# Redesigning a minibinder for a CheR family methyltransferase

An arginine stands out in the binding site of this CheR family methyltransferase from Clostridia, a positive charge beside a hydrophobic patch rich in phenylalanines. A 64-residue minibinder lays the second of its three helices across both features. All structures and binding outcomes described here come from computation, and none has been measured.

Target sequence: MKIWSAACSTGEEPYTISIILQEMLEHPEKWEIEILASDINTEVLKSARIGIYESRAVRDVPPEYLEKYFTRMQDRYLVNLSVRKPVSFKRINLMDQNEMNVVKGCDFIFCRNCLIYFDDESRKSVLDSFYESLNPGGFIFLGHSESVGRFSSAYKVQRIGDTIVYSRPKQYYGEKDLHVNDAQIARYSY

Starting binder sequence: MYEKILEDIQKYIEEHKKNPDERAKFIVIMLFIYHFLEFADKSSGSSKFPPWEFIDEFKKLFKK

Predicted starting complex, target first:
Amino acid sequence: MKIWSAACSTGEEPYTISIILQEMLEHPEKWEIEILASDINTEVLKSARIGIYESRAVRDVPPEYLEKYFTRMQDRYLVNLSVRKPVSFKRINLMDQNEMNVVKGCDFIFCRNCLIYFDDESRKSVLDSFYESLNPGGFIFLGHSESVGRFSSAYKVQRIGDTIVYSRPKQYYGEKDLHVNDAQIARYSY
Amino acid sequence: MYEKILEDIQKYIEEHKKNPDERAKFIVIMLFIYHFLEFADKSSGSSKFPPWEFIDEFKKLFKK
């Protein structure tokens, strides 16, 4: 299982993914979980790799989980080894196709609120690269105000309650699938 | 708030009940994480861990 936190900043997102997976999975040790955490900013990556947070950064974490997954050091909190173990940090410029092409086989991509910094041509390029990085049936999670819509018709669009999610269609070897655009919200691939 | 999210996740679980693989479980967990992360973004521009409200309620969805 491979997850990509594609604008990880100071590391709160990839570490949250790690913690919640450990809490929700019945047998997390049976999974080969890899969390790739990337950002273009090397200073935030340095902070994320260190994994020390001020009390303000963890103030909303329930006390039992704070005690379980962090080590308190006066007014600071260090992320425990069990949380850090599945996470790797890498500098990736989303506009550099050579750097993007290295990332393959993702089951889930989180790219929240990073596309707002790109023009339309760049957003299309980034979304196309994310599509190629996804396994068939993989999902991408965008920020609340972001959409794939006019930038790519290859993604399958689903509504789960009030949430819109985007996925790369599953492969169906030897079968013809009906292909539709996002406006029709019915898509099969391969 | 989270009650609506729980209802939506429950519907997703029921729709995939006939093929309940570990991948469907991961999808539910990722949706759960996504909602926490989105909720944190609305709380301000400060870098911090999200409020993990109702985590015990989400765990109940997998104890059946």

Each round makes replacements in the working design, the best binder so far, and is judged against it.

Round 1. Changing phenylalanine 26 to leucine, in helix 2, leaves predicted binding about the same. The smaller side chain keeps target Met1, Trp31 and Phe108 but no longer reaches Leu21 or Leu25, which suggests that this extra reach matters little. The replacement is not kept.

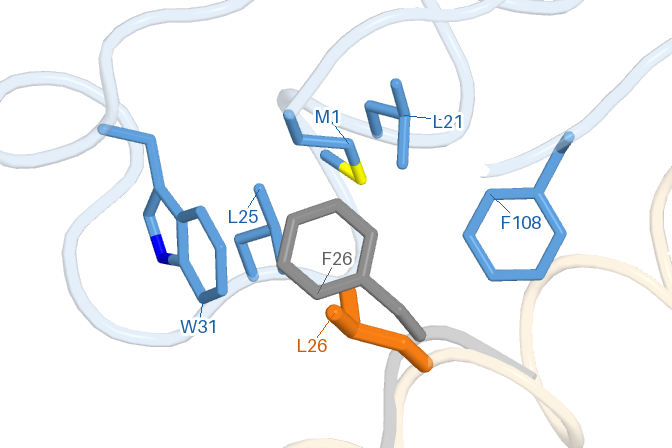
Phenylalanine 26 (gray) to leucine (orange), with target Met1, Leu21, Leu25, Trp31 and Phe108 in blue. Throughout, dashed lines are the polar contacts of just the one model drawn; the text follows the consensus of the predictions, so the two can differ.

Round 2. With glutamate 22 to aspartate, methionine 30 to alanine, tyrosine 34 to glycine and glutamate 38 to isoleucine, the binder underperforms in silico. Its Met30 sits among target Ile3, Leu21, Phe108, Phe110 and Phe141, whereas alanine reaches only Phe108. Glycine gives up the tyrosine's packing and its hydrogen bond to the target Leu142 backbone, and isoleucine cannot form the salt bridge to target Arg112. Lost hydrophobic bulk is a likely cause, though no replacement is isolated. All are discarded.

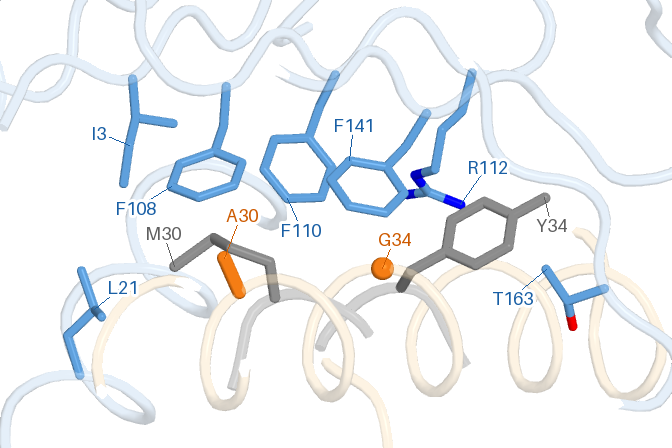
Methionine 30 to alanine and tyrosine 34 to glycine, near target Phe108, Phe110, Arg112 and Phe141.

Round 3. Lysine 48 to isoleucine, in the loop after helix 2, is expected to have little effect on affinity. Contact with target Ala57 survives, while the salt bridge to target Asp60 disappears and so seems dispensable. The lysine stays.

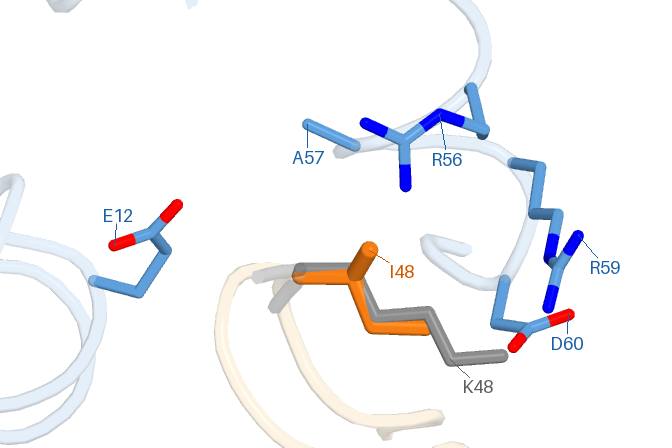
Lysine 48 to isoleucine, beside target Arg56, Ala57 and Asp60.

Round 4. A variant combining arginine 23 to lysine, phenylalanine 26 to leucine, tyrosine 34 to histidine and histidine 35 to isoleucine scores about level with the working design. Binder position 23 loses its polar links to target Asp107 and Gly137, position 34 retains only target Phe141, and position 35 loses its hydrogen bond to target Thr163. The contacts do not explain why these losses cost so little. Nothing is carried forward.

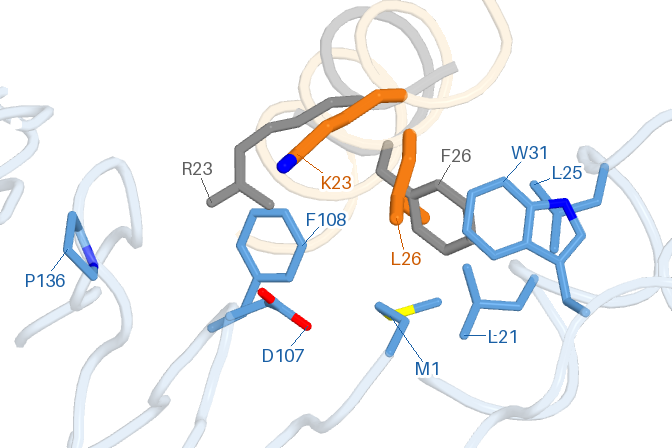
Phenylalanine 26 to leucine and arginine 23 to lysine, with target Met1, Trp31, Asp107 and Phe108.

Round 5. The modelled interaction holds roughly steady on changing phenylalanine 49 to valine. This loop phenylalanine lies against target Glu12, Tyr15, Tyr53, Val58 and Phe70, while valine finds no lasting partner and its binder neighbours Lys48 and Pro50 also let go. The loop probably contributes less than its contacts imply. The starting sequence remains the working design.

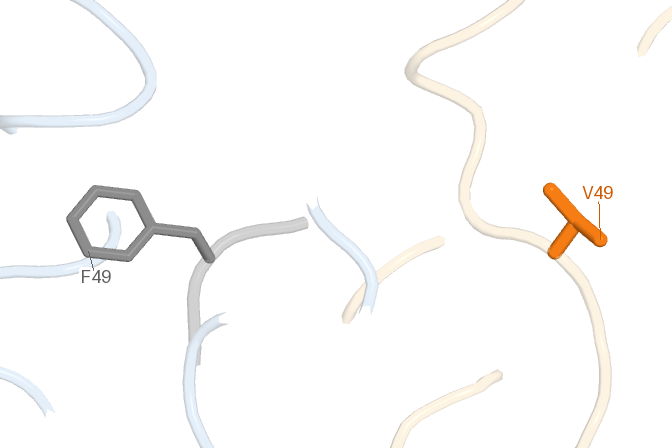
Phenylalanine 49 to valine, with the old binder laid onto the new pose.

Round 6. Together, methionine 30 to phenylalanine, leucine 31 to phenylalanine, glycine 45 to serine and phenylalanine 49 to arginine make predicted binding stronger. Binder Phe30 occupies the methionine's pocket and also touches target Met1, while binder Phe31 extends beyond target Ile160 to Thr163 and Val165. Neither the serine nor the arginine engages the target steadily. Fuller aromatic packing from helix 2 is the plausible explanation, although the credit belongs to the set. All four enter the working design.

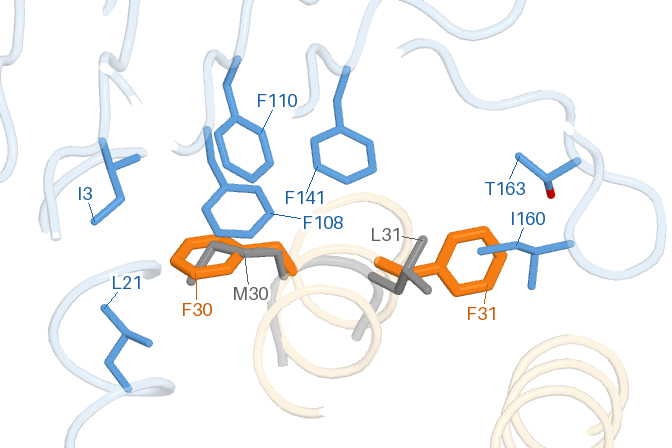
Methionine 30 and leucine 31, each to phenylalanine, among target Phe108, Phe110, Phe141, Ile160 and Thr163.

Round 7. Isoleucine 55 to leucine, in helix 3, outperforms the working design in silico. Both isomers touch target Tyr65, but leucine, which branches farther from the backbone, also reaches target Ile20 in this model. Leucine generally suits a helix better too, and either effect could contribute. The replacement is kept.

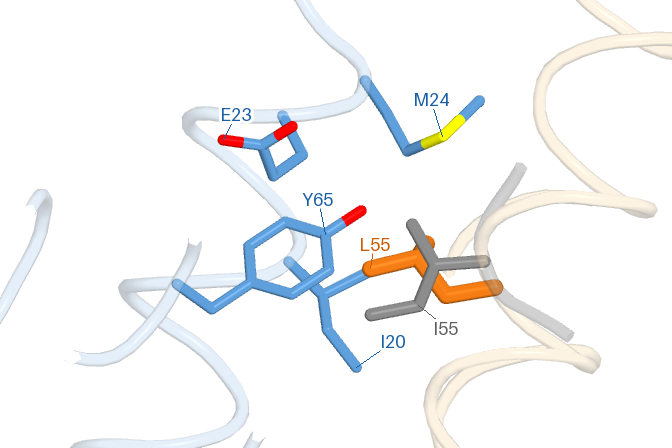
Isoleucine 55 to leucine, with target Ile20, Glu23, Met24 and Tyr65.

Round 8. Tyrosine 34 to tryptophan leaves expected affinity much as it is. The larger ring preserves the contacts with target Arg112, Phe141 and Leu142 and adds His144 and Thr163. Meanwhile, binder His35 moves from target Thr163 to His144, so the change may mostly redistribute interactions. Tyrosine is retained.

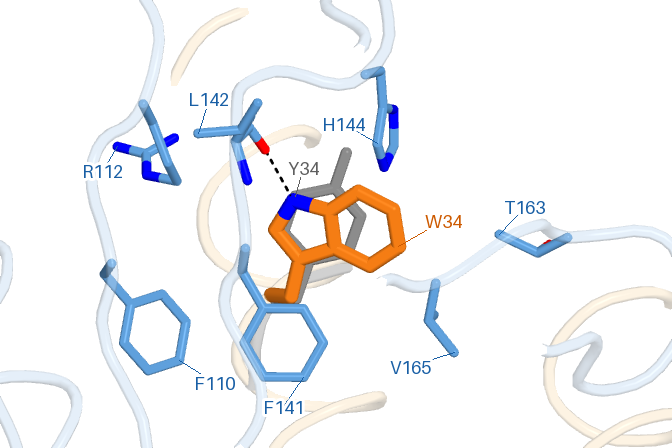
Tyrosine 34 to tryptophan, near target Arg112, Phe141, Leu142, His144 and Thr163.

Round 9. Phenylalanine 26 to leucine, now tried in the updated working design, again makes little difference in silico. Leucine loses target Leu25 but still meets Met1, Trp31 and Phe108, so a medium-sized hydrophobic side chain appears sufficient. The replacement is not adopted.

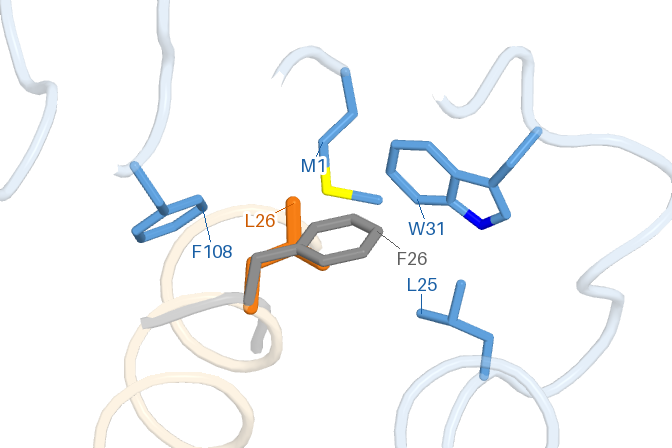
Phenylalanine 26 to leucine, against target Met1, Leu25, Trp31 and Phe108.

Round 10. With tyrosine 34 to histidine alone, predicted binding is essentially unchanged. Histidine rests on target Phe141 without the tyrosine's contact with Arg112 or hydrogen bond to Leu142. Tyrosine, tryptophan and histidine all place a ring against Phe141, which may be what this position needs. The working design keeps tyrosine.

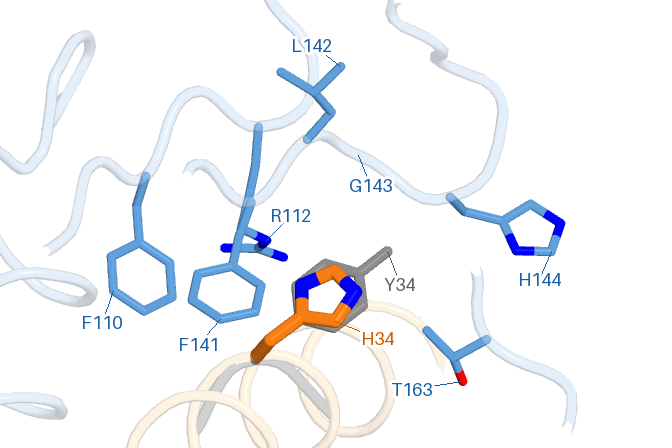
Tyrosine 34 to histidine, near target Phe110, Arg112, Phe141 and Leu142.

Round 11. Phenylalanine 36 to glutamate, in helix 2, is expected to reduce affinity greatly. The phenylalanine covers target Thr16 and Ile20. The variant cannot be placed reliably on the target, so its contacts are unknown, but a carboxylate would probably be costly to bury against this largely nonpolar surface. The replacement is rejected.

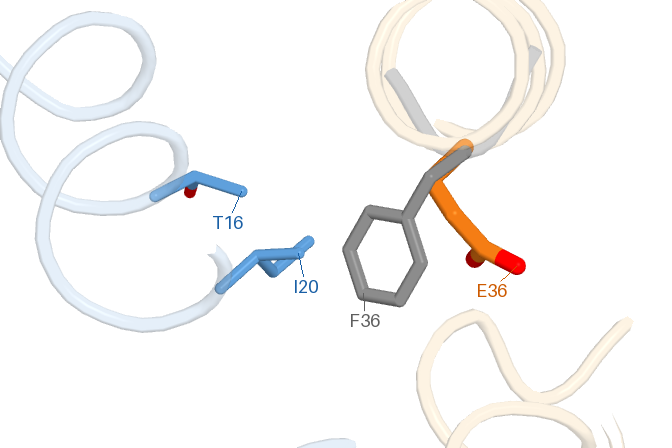
Phenylalanine 36 to glutamate, with target Thr16 and Ile20.

Round 12. On combining tyrosine 12 to asparagine, phenylalanine 36 to leucine, lysine 59 to valine and phenylalanine 62 to isoleucine, the modelled interaction gets much weaker. Binder Asn12 and Ile62 keep their respective target partners, Ile160 and Met24. Binder Leu36, however, loses target Thr16, and binder Val59 only grazes target Tyr65, giving up the salt bridge to Glu23 and contact with Met24. Binder Phe58 leaves that methionine as well. Positions 36 and 59 are reasonable suspects, though their effects cannot be separated. The set is dropped.

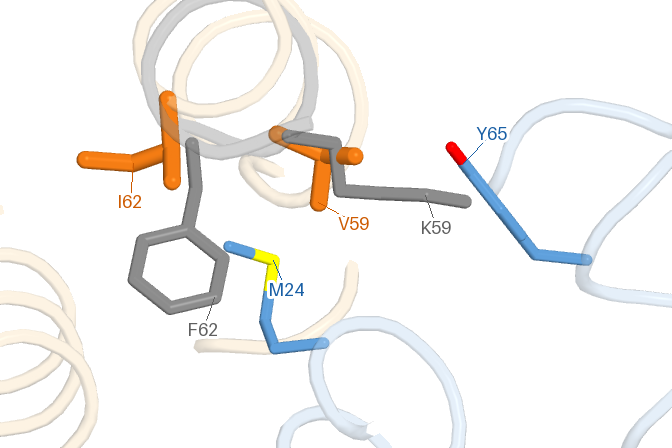
Lysine 59 to valine and phenylalanine 62 to isoleucine, near target Met24 and Tyr65, with the old binder laid onto the new pose.

Round 13. Isoleucine 27 to phenylalanine, in helix 2, scores roughly even with the working design. The ring keeps target Phe139 and trades Phe108 for Phe141, Ile160 and Val165, while binder Lys4 loses a salt bridge to target Asp162. Gains and losses may cancel. Isoleucine remains.

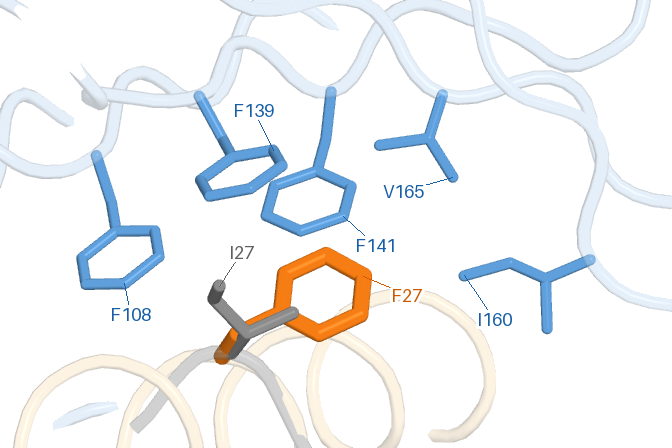
Isoleucine 27 to phenylalanine, among target Phe108, Phe139, Phe141, Ile160 and Val165.

Round 14. A binder carrying aspartate 21 to lysine, phenylalanine 26 to tryptophan, isoleucine 29 to lysine and leucine 37 to isoleucine scores far below the working design. Its position 21 still has no stable contact, and its Trp26 keeps the phenylalanine's partners. Binder Lys29 brings a charge beside the nonpolar target Met24 and Leu25, while binder Ile37 loses target Glu13, Phe110 and a backbone hydrogen bond to Arg112. The whole binder shifts, perhaps from a poorer fit at 29 or 37, though neither is tested alone. None of the replacements is kept.

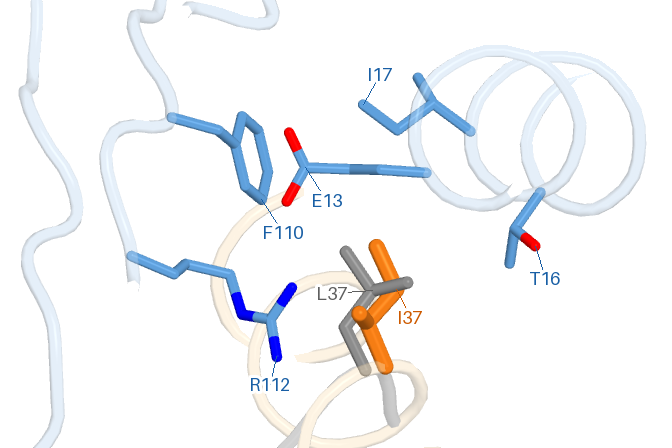
Leucine 37 to isoleucine, with target Glu13, Thr16, Ile17, Phe110 and Arg112.

Round 15. Lysine 63 to phenylalanine, near the end of helix 3, is expected to enhance affinity. The lysine has no steady partner, whereas the ring joins binder Phe58, Lys59 and Phe62 around target Met24. Methionine packs well with aromatic rings, and covering it more fully probably accounts for the gain. The replacement joins the working design.

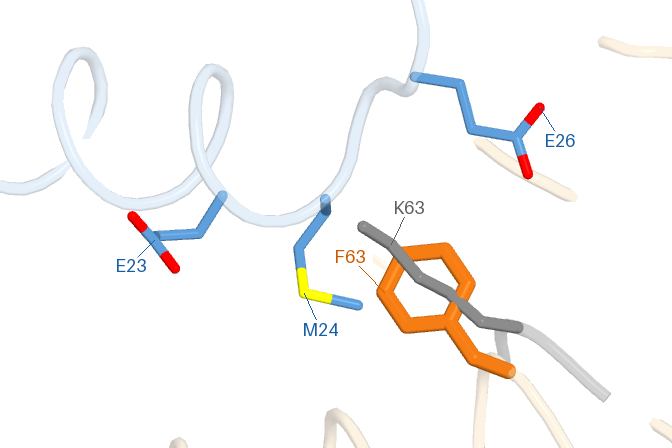
Lysine 63 to phenylalanine, beside target Glu23, Met24 and Glu26.

Round 16. Tyrosine 12 to glutamate, in helix 1, leaves the modelled interaction about as strong as before. Glutamate still touches target Ile160, although binder Asp8 loses its hydrogen bond to the target Asp162 backbone. A ring seems unnecessary here. The replacement is not kept.

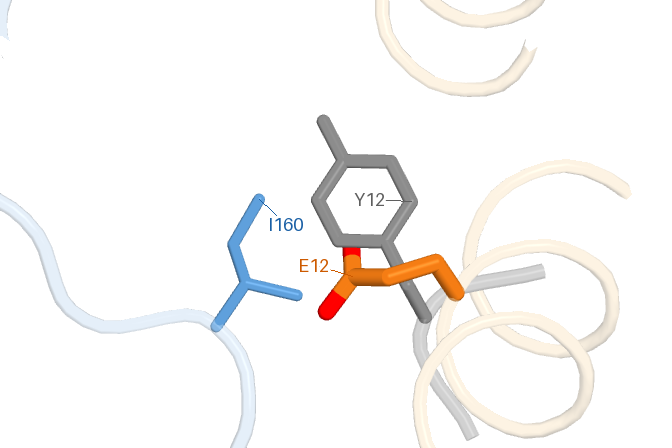
Tyrosine 12 to glutamate, next to target Ile160.

The best design is the one from round 15, carrying Phe30, Phe31, Ser45, Arg49, Leu55 and Phe63. Its predicted binding is far stronger than that of the starting binder, and its interface is modelled with confidence.

Final binder sequence: MYEKILEDIQKYIEEHKKNPDERAKFIVIFFFIYHFLEFADKSSSSSKRPPWEFLDEFKKLFFK

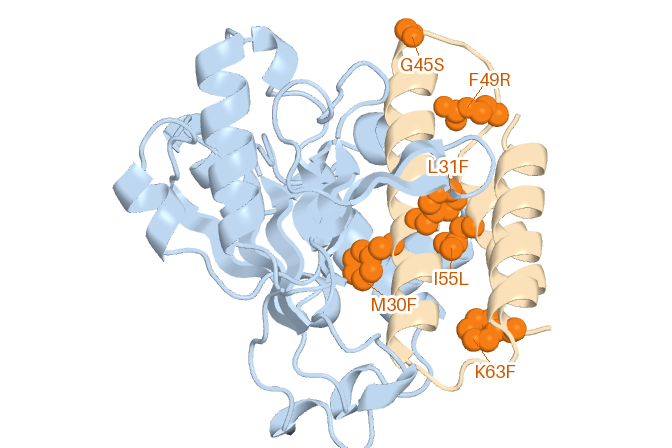
The final complex, with the target pale blue, the binder pale orange and side chains that differ from the start as orange spheres.

The predictions favor a binder whose helix 2 presents a broad hydrophobic face. Its Phe30 fills the pocket around target Phe108, Phe110 and Phe141, and its Phe31 covers target Ile160 and Val165, though these rings are tested only within a set. Binder Phe36 covers target Thr16 and Ile20, while binder Leu37 and the acidic Glu38 and Asp41 meet target Arg112. On helix 3, the models prefer leucine at 55 and phenylalanine at 63, with aromatic rings gathered around target Met24 and binder Lys59 paired with target Glu23.

There is latitude at binder positions 12, 48 and 49, between leucine and phenylalanine at 26, between isoleucine and phenylalanine at 27, and among ring side chains at 34. The clearest thing to avoid is glutamate at 36. Less certainly, because they come from combined replacements, the predictions also disfavor very small residues at 30 and 34, leucine at 36 with valine at 59, and lysine at 29 with isoleucine at 37.